# Nanobody variants against a polymerase nucleotidyl transferase domain protein

The target is the polymerase nucleotidyl transferase domain-containing protein from Luteipulveratus.

Target sequence: MKIEDRRLPGPLEGKLGRRIQDHRAEILGVAASYGITNLRVFGSVARGEETDASDIDFIARLPDGLGLIGLARVQQDLQRIVDAPVDLVPEGSLKRAIRTRVDHEALPI

Starting nanobody, numbered sequentially rather than by an antibody scheme: QVQLQESGGGLVQAGGSLRLSCAASGTISSNNIMGWYRQAPGKERELVAGINYKGYSYYADSVKSRFTISRDNAKNTVYLQMNSLKPEDTAVYYCAASDLSGDFREYWGQGTQVTVSS

The structures and binding effects described here may be plausible, but all are computed and none is measured.

## K54N

Q: What happens when the binder's CDR2 takes the mutation K54N?

A: Predicted affinity is about the same, so the starting sequence remains the working design. Lys54 forms salt bridges with the target's Asp55, Asp57 and Asp87, while the neutral Asn54 hydrogen bonds to Asp55 and Asp87. Those bonds may make up for the missing charge.

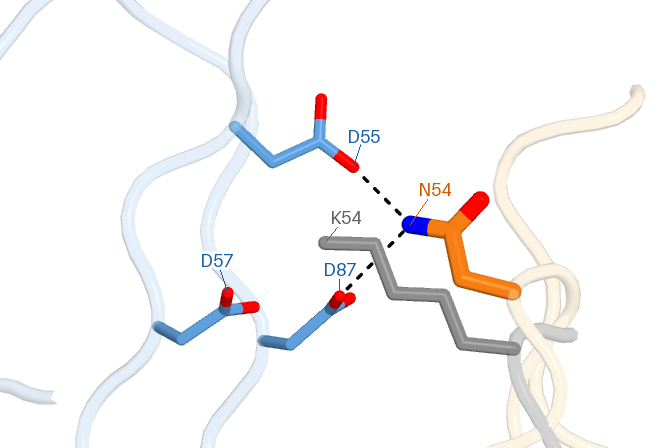
K54N beside the target's Asp55, Asp57 and Asp87, with the old side chain gray, the new one orange and target residues blue. Throughout, dashed lines are the polar contacts of just the one model drawn; the text goes by what most predictions agree on, which may be fewer bonds.

## K54Q, Y56F and S98N

Q: How does a variant with K54Q and Y56F in CDR2 and S98N in CDR3 fare?

A: It underperforms badly in silico and is dropped. In the working design, Lys54 pairs with the target's aspartates, Tyr56 rests against its Phe42 and Val89, and Ser98 grazes its Leu68, Ile69 and Ala72. The variant cannot be placed reliably on the target, so there are no new contacts to compare, and no single mutation can be blamed.

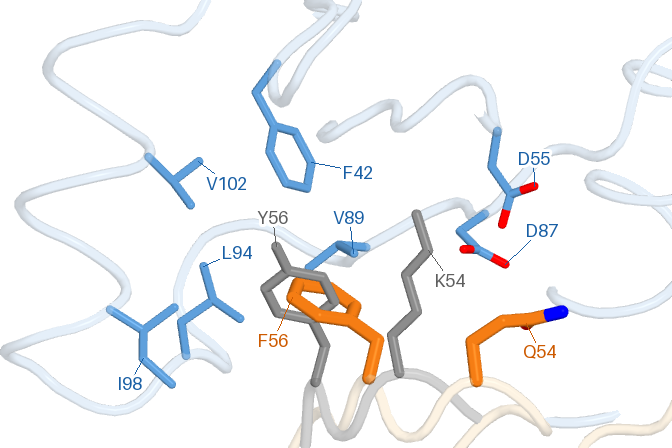
Y56F and K54Q, with target residues including Phe42, Asp55, Asp87 and Val89.

## Y58L

Q: What does Y58L do in CDR2?

A: The variant performs on a par with the working design in silico and is not kept. Tyr58 lies against the target's Leu68, Leu71 and Pro90, whereas the smaller Leu58 keeps only Pro90. The contacts do not explain why this loss costs so little.

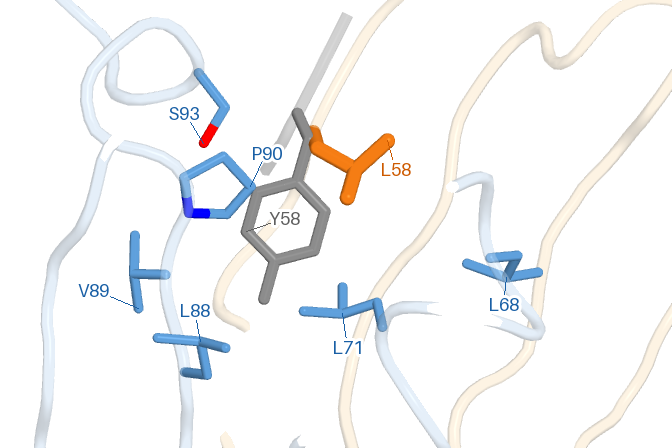
Y58L, with target residues including Leu68, Leu71 and Pro90.

## N31S, Y59W and L100T

Q: What comes of combining N31S in CDR1, Y59W in CDR2 and L100T in CDR3?

A: Predicted affinity hardly moves, and the working design stands. Ser31, like Asn31, only brushes the target near Gln79, and Trp59 meets the target's Lys95 as Tyr59 does. Thr100 keeps Leu100's contact with the target's Ala72 but trades Gln75 for a backbone hydrogen bond to Gln79, possibly an even exchange.

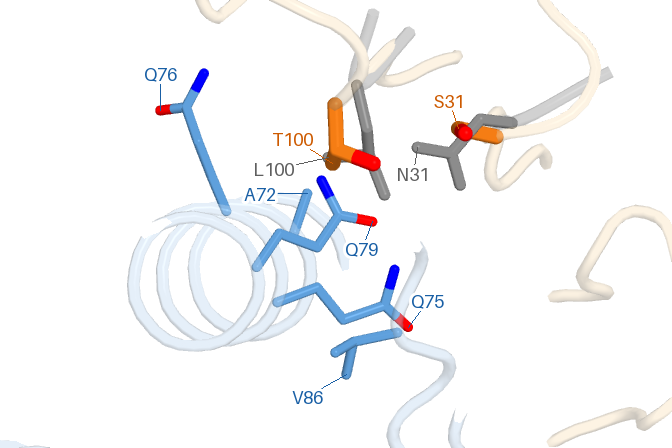
L100T and N31S, with target residues including Ala72, Gln75 and Gln79.

## D103E

Q: Does D103E in CDR3 make a difference?

A: The variant is level with the working design in silico and is set aside. Neither Asp103 nor Glu103 makes lasting contact with the target, so a longer side chain of the same charge presumably has little to affect.

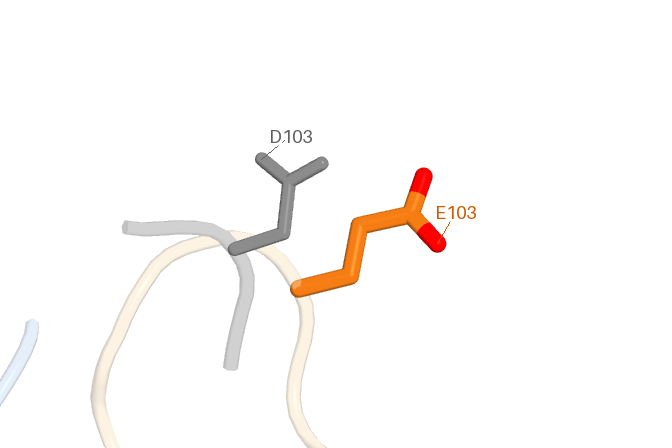
D103E, with no target residue close enough to be drawn.

## G102S, F104Y and E106H

Q: How does CDR3 respond to G102S, F104Y and E106H together?

A: Predicted affinity stays much the same, and none is adopted. Ser102 loses Gly102's faint contact with the target's Gln76. Tyr104 stays against the target's Ala72 and Arg73, adds Gln76, and hydrogen bonds to the backbone of Ile69, where Phe104 simply makes packing contact. His106 still meets Ile69 but lacks Glu106's salt bridge to Arg73. Gains and losses may cancel.

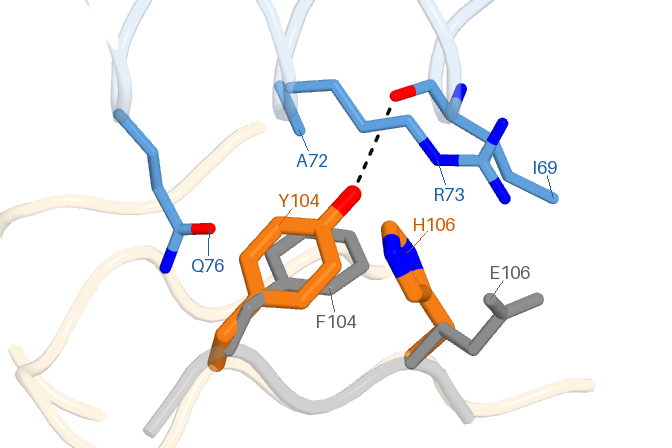
F104Y and E106H with the target's Ile69, Ala72, Arg73 and Gln76.

## Y58W

Q: What is the effect of Y58W in CDR2?

A: This variant outperforms the working design in silico and replaces it. Tyr58 touches the target's Leu68, Leu71 and Pro90; Trp58 touches Leu71, Pro90 and Ser93. Since leucine brings no gain here, the benefit probably comes from the broad indole ring covering this largely nonpolar surface more fully.

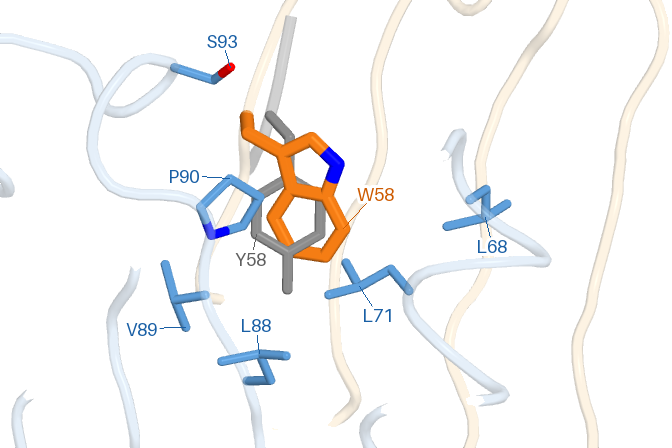
Y58W, with target residues including Leu68, Leu71, Pro90 and Ser93.

## N52Y, S98D and L100D

Q: What follows from N52Y in CDR2 with S98D and L100D in CDR3?

A: Predicted affinity is far lower, and the variant is discarded. Beforehand, Asn52 skims the target's Asp87 and Val89, Ser98 lies near its Leu68, Ile69 and Ala72, and Leu100 leans on its Ala72 and Gln75. No dependable bound structure emerges afterward. Placing carboxylates against a largely nonpolar helix could be costly, as could the bulk of Tyr52, but this variant cannot separate the causes.

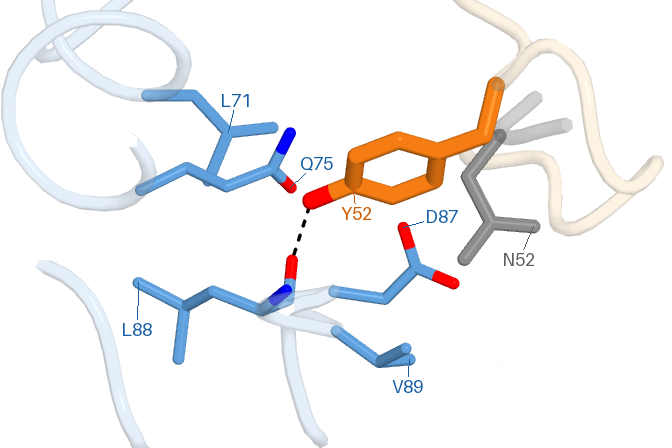
N52Y, with target residues including Gln75, Asp87 and Val89.

## Y56W, Y59P and A96T

Q: Where do Y56W and Y59P in CDR2, plus A96T in CDR3, leave the design?

A: They leave predicted affinity roughly unchanged and are not carried forward. Trp56 adds the target's Leu94 to the Phe42, Val89 and Ile98 that Tyr56 touches in the working design. Pro59 gives up Tyr59's contact with the target's Lys95, and Thr96 is as marginal at the target's Leu68 as Ala96. Elsewhere, the binder's Asn52 gains a hydrogen bond to Asp87, and its Leu100 engages Gln76. More contacts evidently need not mean a better prediction.

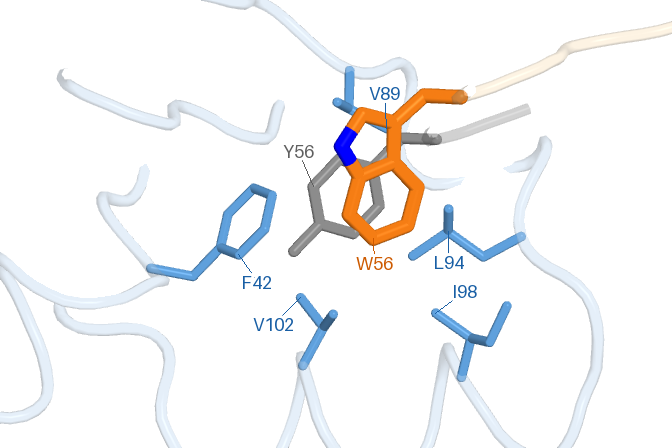
Y56W, with target residues including Phe42, Val89, Leu94 and Ile98.

## N31I, S57G and L100F

Q: What about N31I in CDR1, S57G in CDR2 and L100F in CDR3?

A: The variant neither gains nor loses appreciably in silico, so the working design is retained. Ile31 forfeits the hydrogen bond that Asn31 now makes to the target's Gln79. Gly57, like Ser57, sits only loosely by the target's Leu94, and Phe100 keeps Leu100's contact with Ala72 but not Gln75. A new hydrogen bond from the binder's Tyr59 backbone to the target's Ser93 may offset the losses.

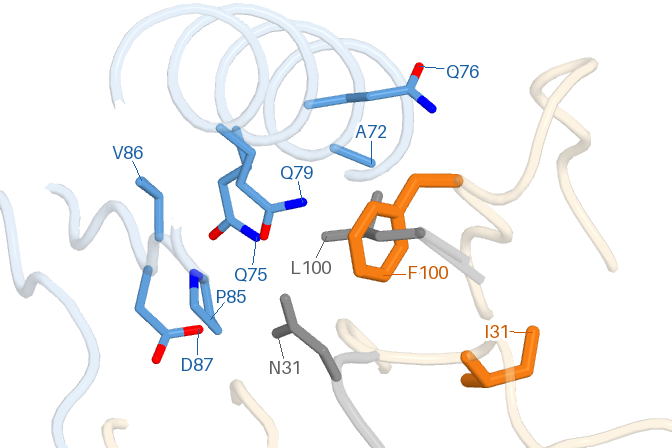
L100F and N31I, with target residues including Ala72, Gln75 and Gln79.

## S98L

Q: How does S98L in CDR3 compare?

A: Predicted affinity is higher, and this becomes the working design. Ser98 scarcely reaches the target's Leu68, Ile69 and Ala72, while Leu98 nestles against them. A hydrophobic side chain likely fills space that the small, polar serine leaves open along this helix. The gain comes even though the binder's Ile33 loses a contact with Leu68.

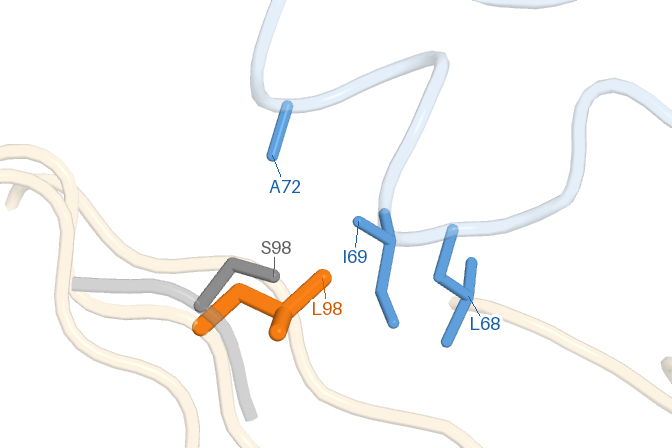
S98L with the target's Leu68, Ile69 and Ala72.

## N52Y

Q: What does N52Y in CDR2 do on its own?

A: The variant underperforms by a wide margin in silico and is rejected. Asn52 makes only glancing contact with the target's Asp87 and Val89. Tyr52 presses against the target's Gln75 and Leu88 and hydrogen bonds to Gln75 and the Leu88 backbone, while the binder's Phe104 picks up Gln76. These contacts look favorable and do not explain the drop, although the ring may be too bulky for the site. The result suggests that N52Y also contributes to the poor showing of the earlier variant containing it.

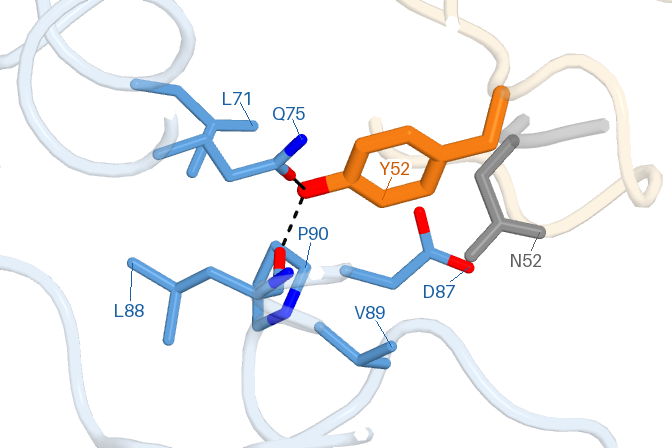
N52Y, with target residues including Gln75, Asp87, Leu88 and Val89.

## I33L, Y53R and L100V

Q: What results from I33L in CDR1, Y53R in CDR2 and L100V in CDR3?

A: Together they outperform the working design in silico, and all are carried forward. Leu33 adds the target's Leu68 to Ile33's contacts with Leu71 and Ala72. Tyr53 has no stable partner, whereas Arg53 forms salt bridges with the target's Asp55 and Asp87. Val100 stays on the target's Ala72, exchanging Gln75 for a backbone hydrogen bond to Gln79.

Other binder residues adjust too. Leu47 shifts from the target's Leu68 to Gly67, Lys54 settles against Asp87 and Tyr56 reaches Leu94, while Tyr59 releases Lys95 and Lys64 loses its hydrogen bond to the Gly92 backbone. Added positive charge and closer nonpolar packing are both plausible reasons for the gain, but no mutation is tested alone.

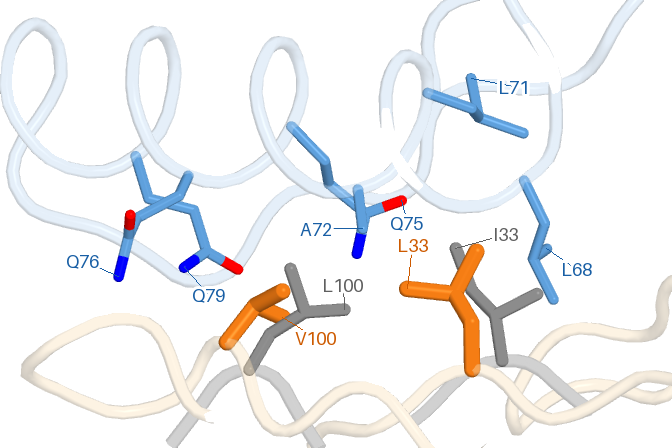
I33L and L100V, with target residues including Leu68, Leu71, Ala72 and Gln79.

## Y56E

Q: How does the design take to Y56E in CDR2?

A: Predicted affinity is lower, so Tyr56 stays. Its ring lies against the target's Phe42, Val89 and Leu94, while Glu56 only grazes Val89. A charged side chain seems a poor match for this hydrophobic patch, and a new contact between the binder's Val100 and the target's Gln76 does not make up the difference.

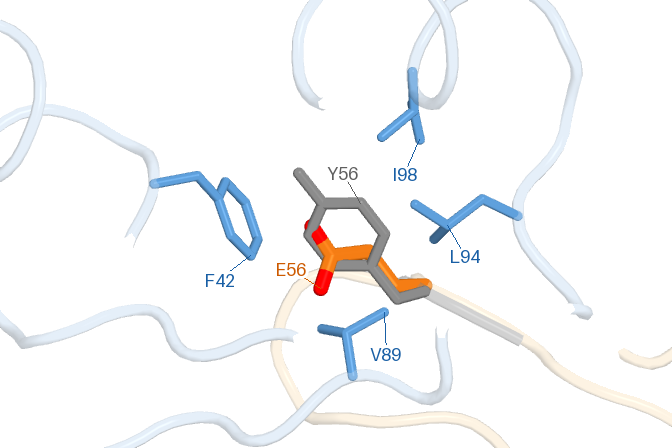
Y56E with the target's Phe42, Val89, Leu94 and Ile98.

## N52D

Q: What changes with N52D in CDR2?

A: The variant underperforms in silico and is not adopted. Asp52 is nearly the same size as Asn52, which lightly touches the target's Asp87 and Val89, but it puts a negative charge close to Asp87. Repulsion is the likely cause. Taken with the tyrosine result, this suggests a position that suits a small, neutral residue.

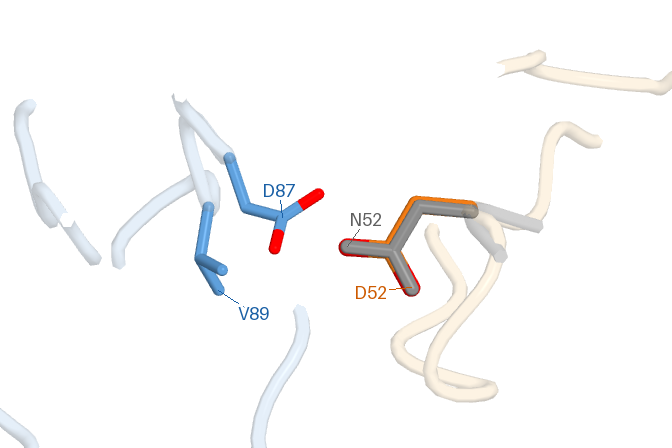
N52D with the target's Asp87 and Val89.

## W58A, L98I and E106Y

Q: What is the outcome of W58A in CDR2 with L98I and E106Y in CDR3?

A: Predicted affinity falls sharply, and the working design is kept. Trp58 now spans the target's Leu68, Leu71, Pro90 and Ser93, whereas Ala58 retains just a trace of contact with the last two. Ile98 meets the same target residues as Leu98, and Tyr106 rests on the target's Ile69, which Glu106 by now only brushes, along with Arg73. Removing the indole is the leading suspect, though the other mutations may contribute.

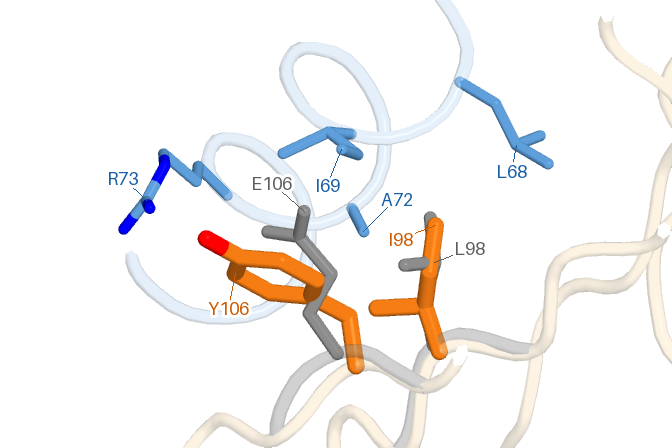
L98I and E106Y with the target's Leu68, Ile69, Ala72 and Arg73.

## S57A

Q: Does S57A in CDR2 alter the prediction?

A: The variant roughly ties with the working design in silico and is not taken up. Ser57's backbone hydrogen bond to the target's Ser93 gives way to a faint contact between Ala57 and the target's Leu94. The binder's Tyr56 swaps Leu94 for Ile98, and its Tyr59 and Lys64 regain their contacts with Lys95 and Gly92. This edge of the interface appears able to rearrange at little cost.

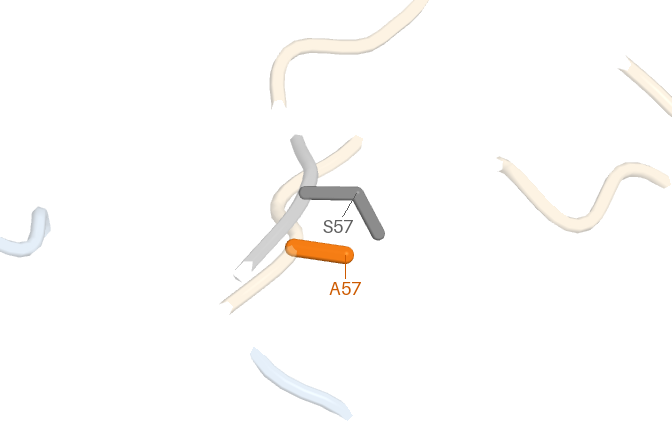
S57A, with no target residue near enough to be shown.

## The best design overall

Q: Which design comes out ahead?

A: The working design carrying I33L, Y53R, Y58W, S98L and L100V. Its predicted affinity is far higher than that of the starting nanobody, and its interface is modelled with confidence.

Final sequence: QVQLQESGGGLVQAGGSLRLSCAASGTISSNNLMGWYRQAPGKERELVAGINRKGYSWYADSVKSRFTISRDNAKNTVYLQMNSLKPEDTAVYYCAALDVSGDFREYWGQGTQVTVSS

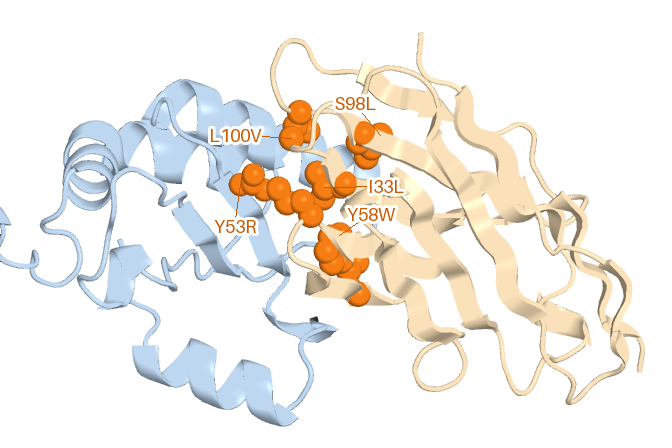
The whole final complex, with the target pale blue, the binder pale orange and the side chains that differ from the start as orange spheres.

## What the target wants from a binder

Q: What do the predictions favor?

A: They favor hydrophobic coverage of the target helix bearing Leu68, Ile69, Leu71 and Ala72. The clearest evidence is for the binder's Leu98 and for Trp58, which extends that coverage to the target's Pro90 and Ser93; each raises predicted affinity alone. The binder's Leu33, Val100, Phe104 and framework Tyr37 also line this helix. An aromatic ring at binder position 56 suits the target's Phe42, Val89 and Leu94.

Opposite the target's Asp55, Asp57 and Asp87, the predictions favor positive or hydrogen-bonding side chains. The binder's Arg53 and Lys54 fill this role, although Arg53 arrives with other mutations and asparagine does about as well at 54. Binder positions 31, 57, 59 and 103 appear more forgiving.

The changes to avoid are tyrosine or aspartate at binder position 52 and glutamate at 56. Alanine at 58 and polar or acidic replacements for Leu98 also look risky, though that evidence comes from combined mutations.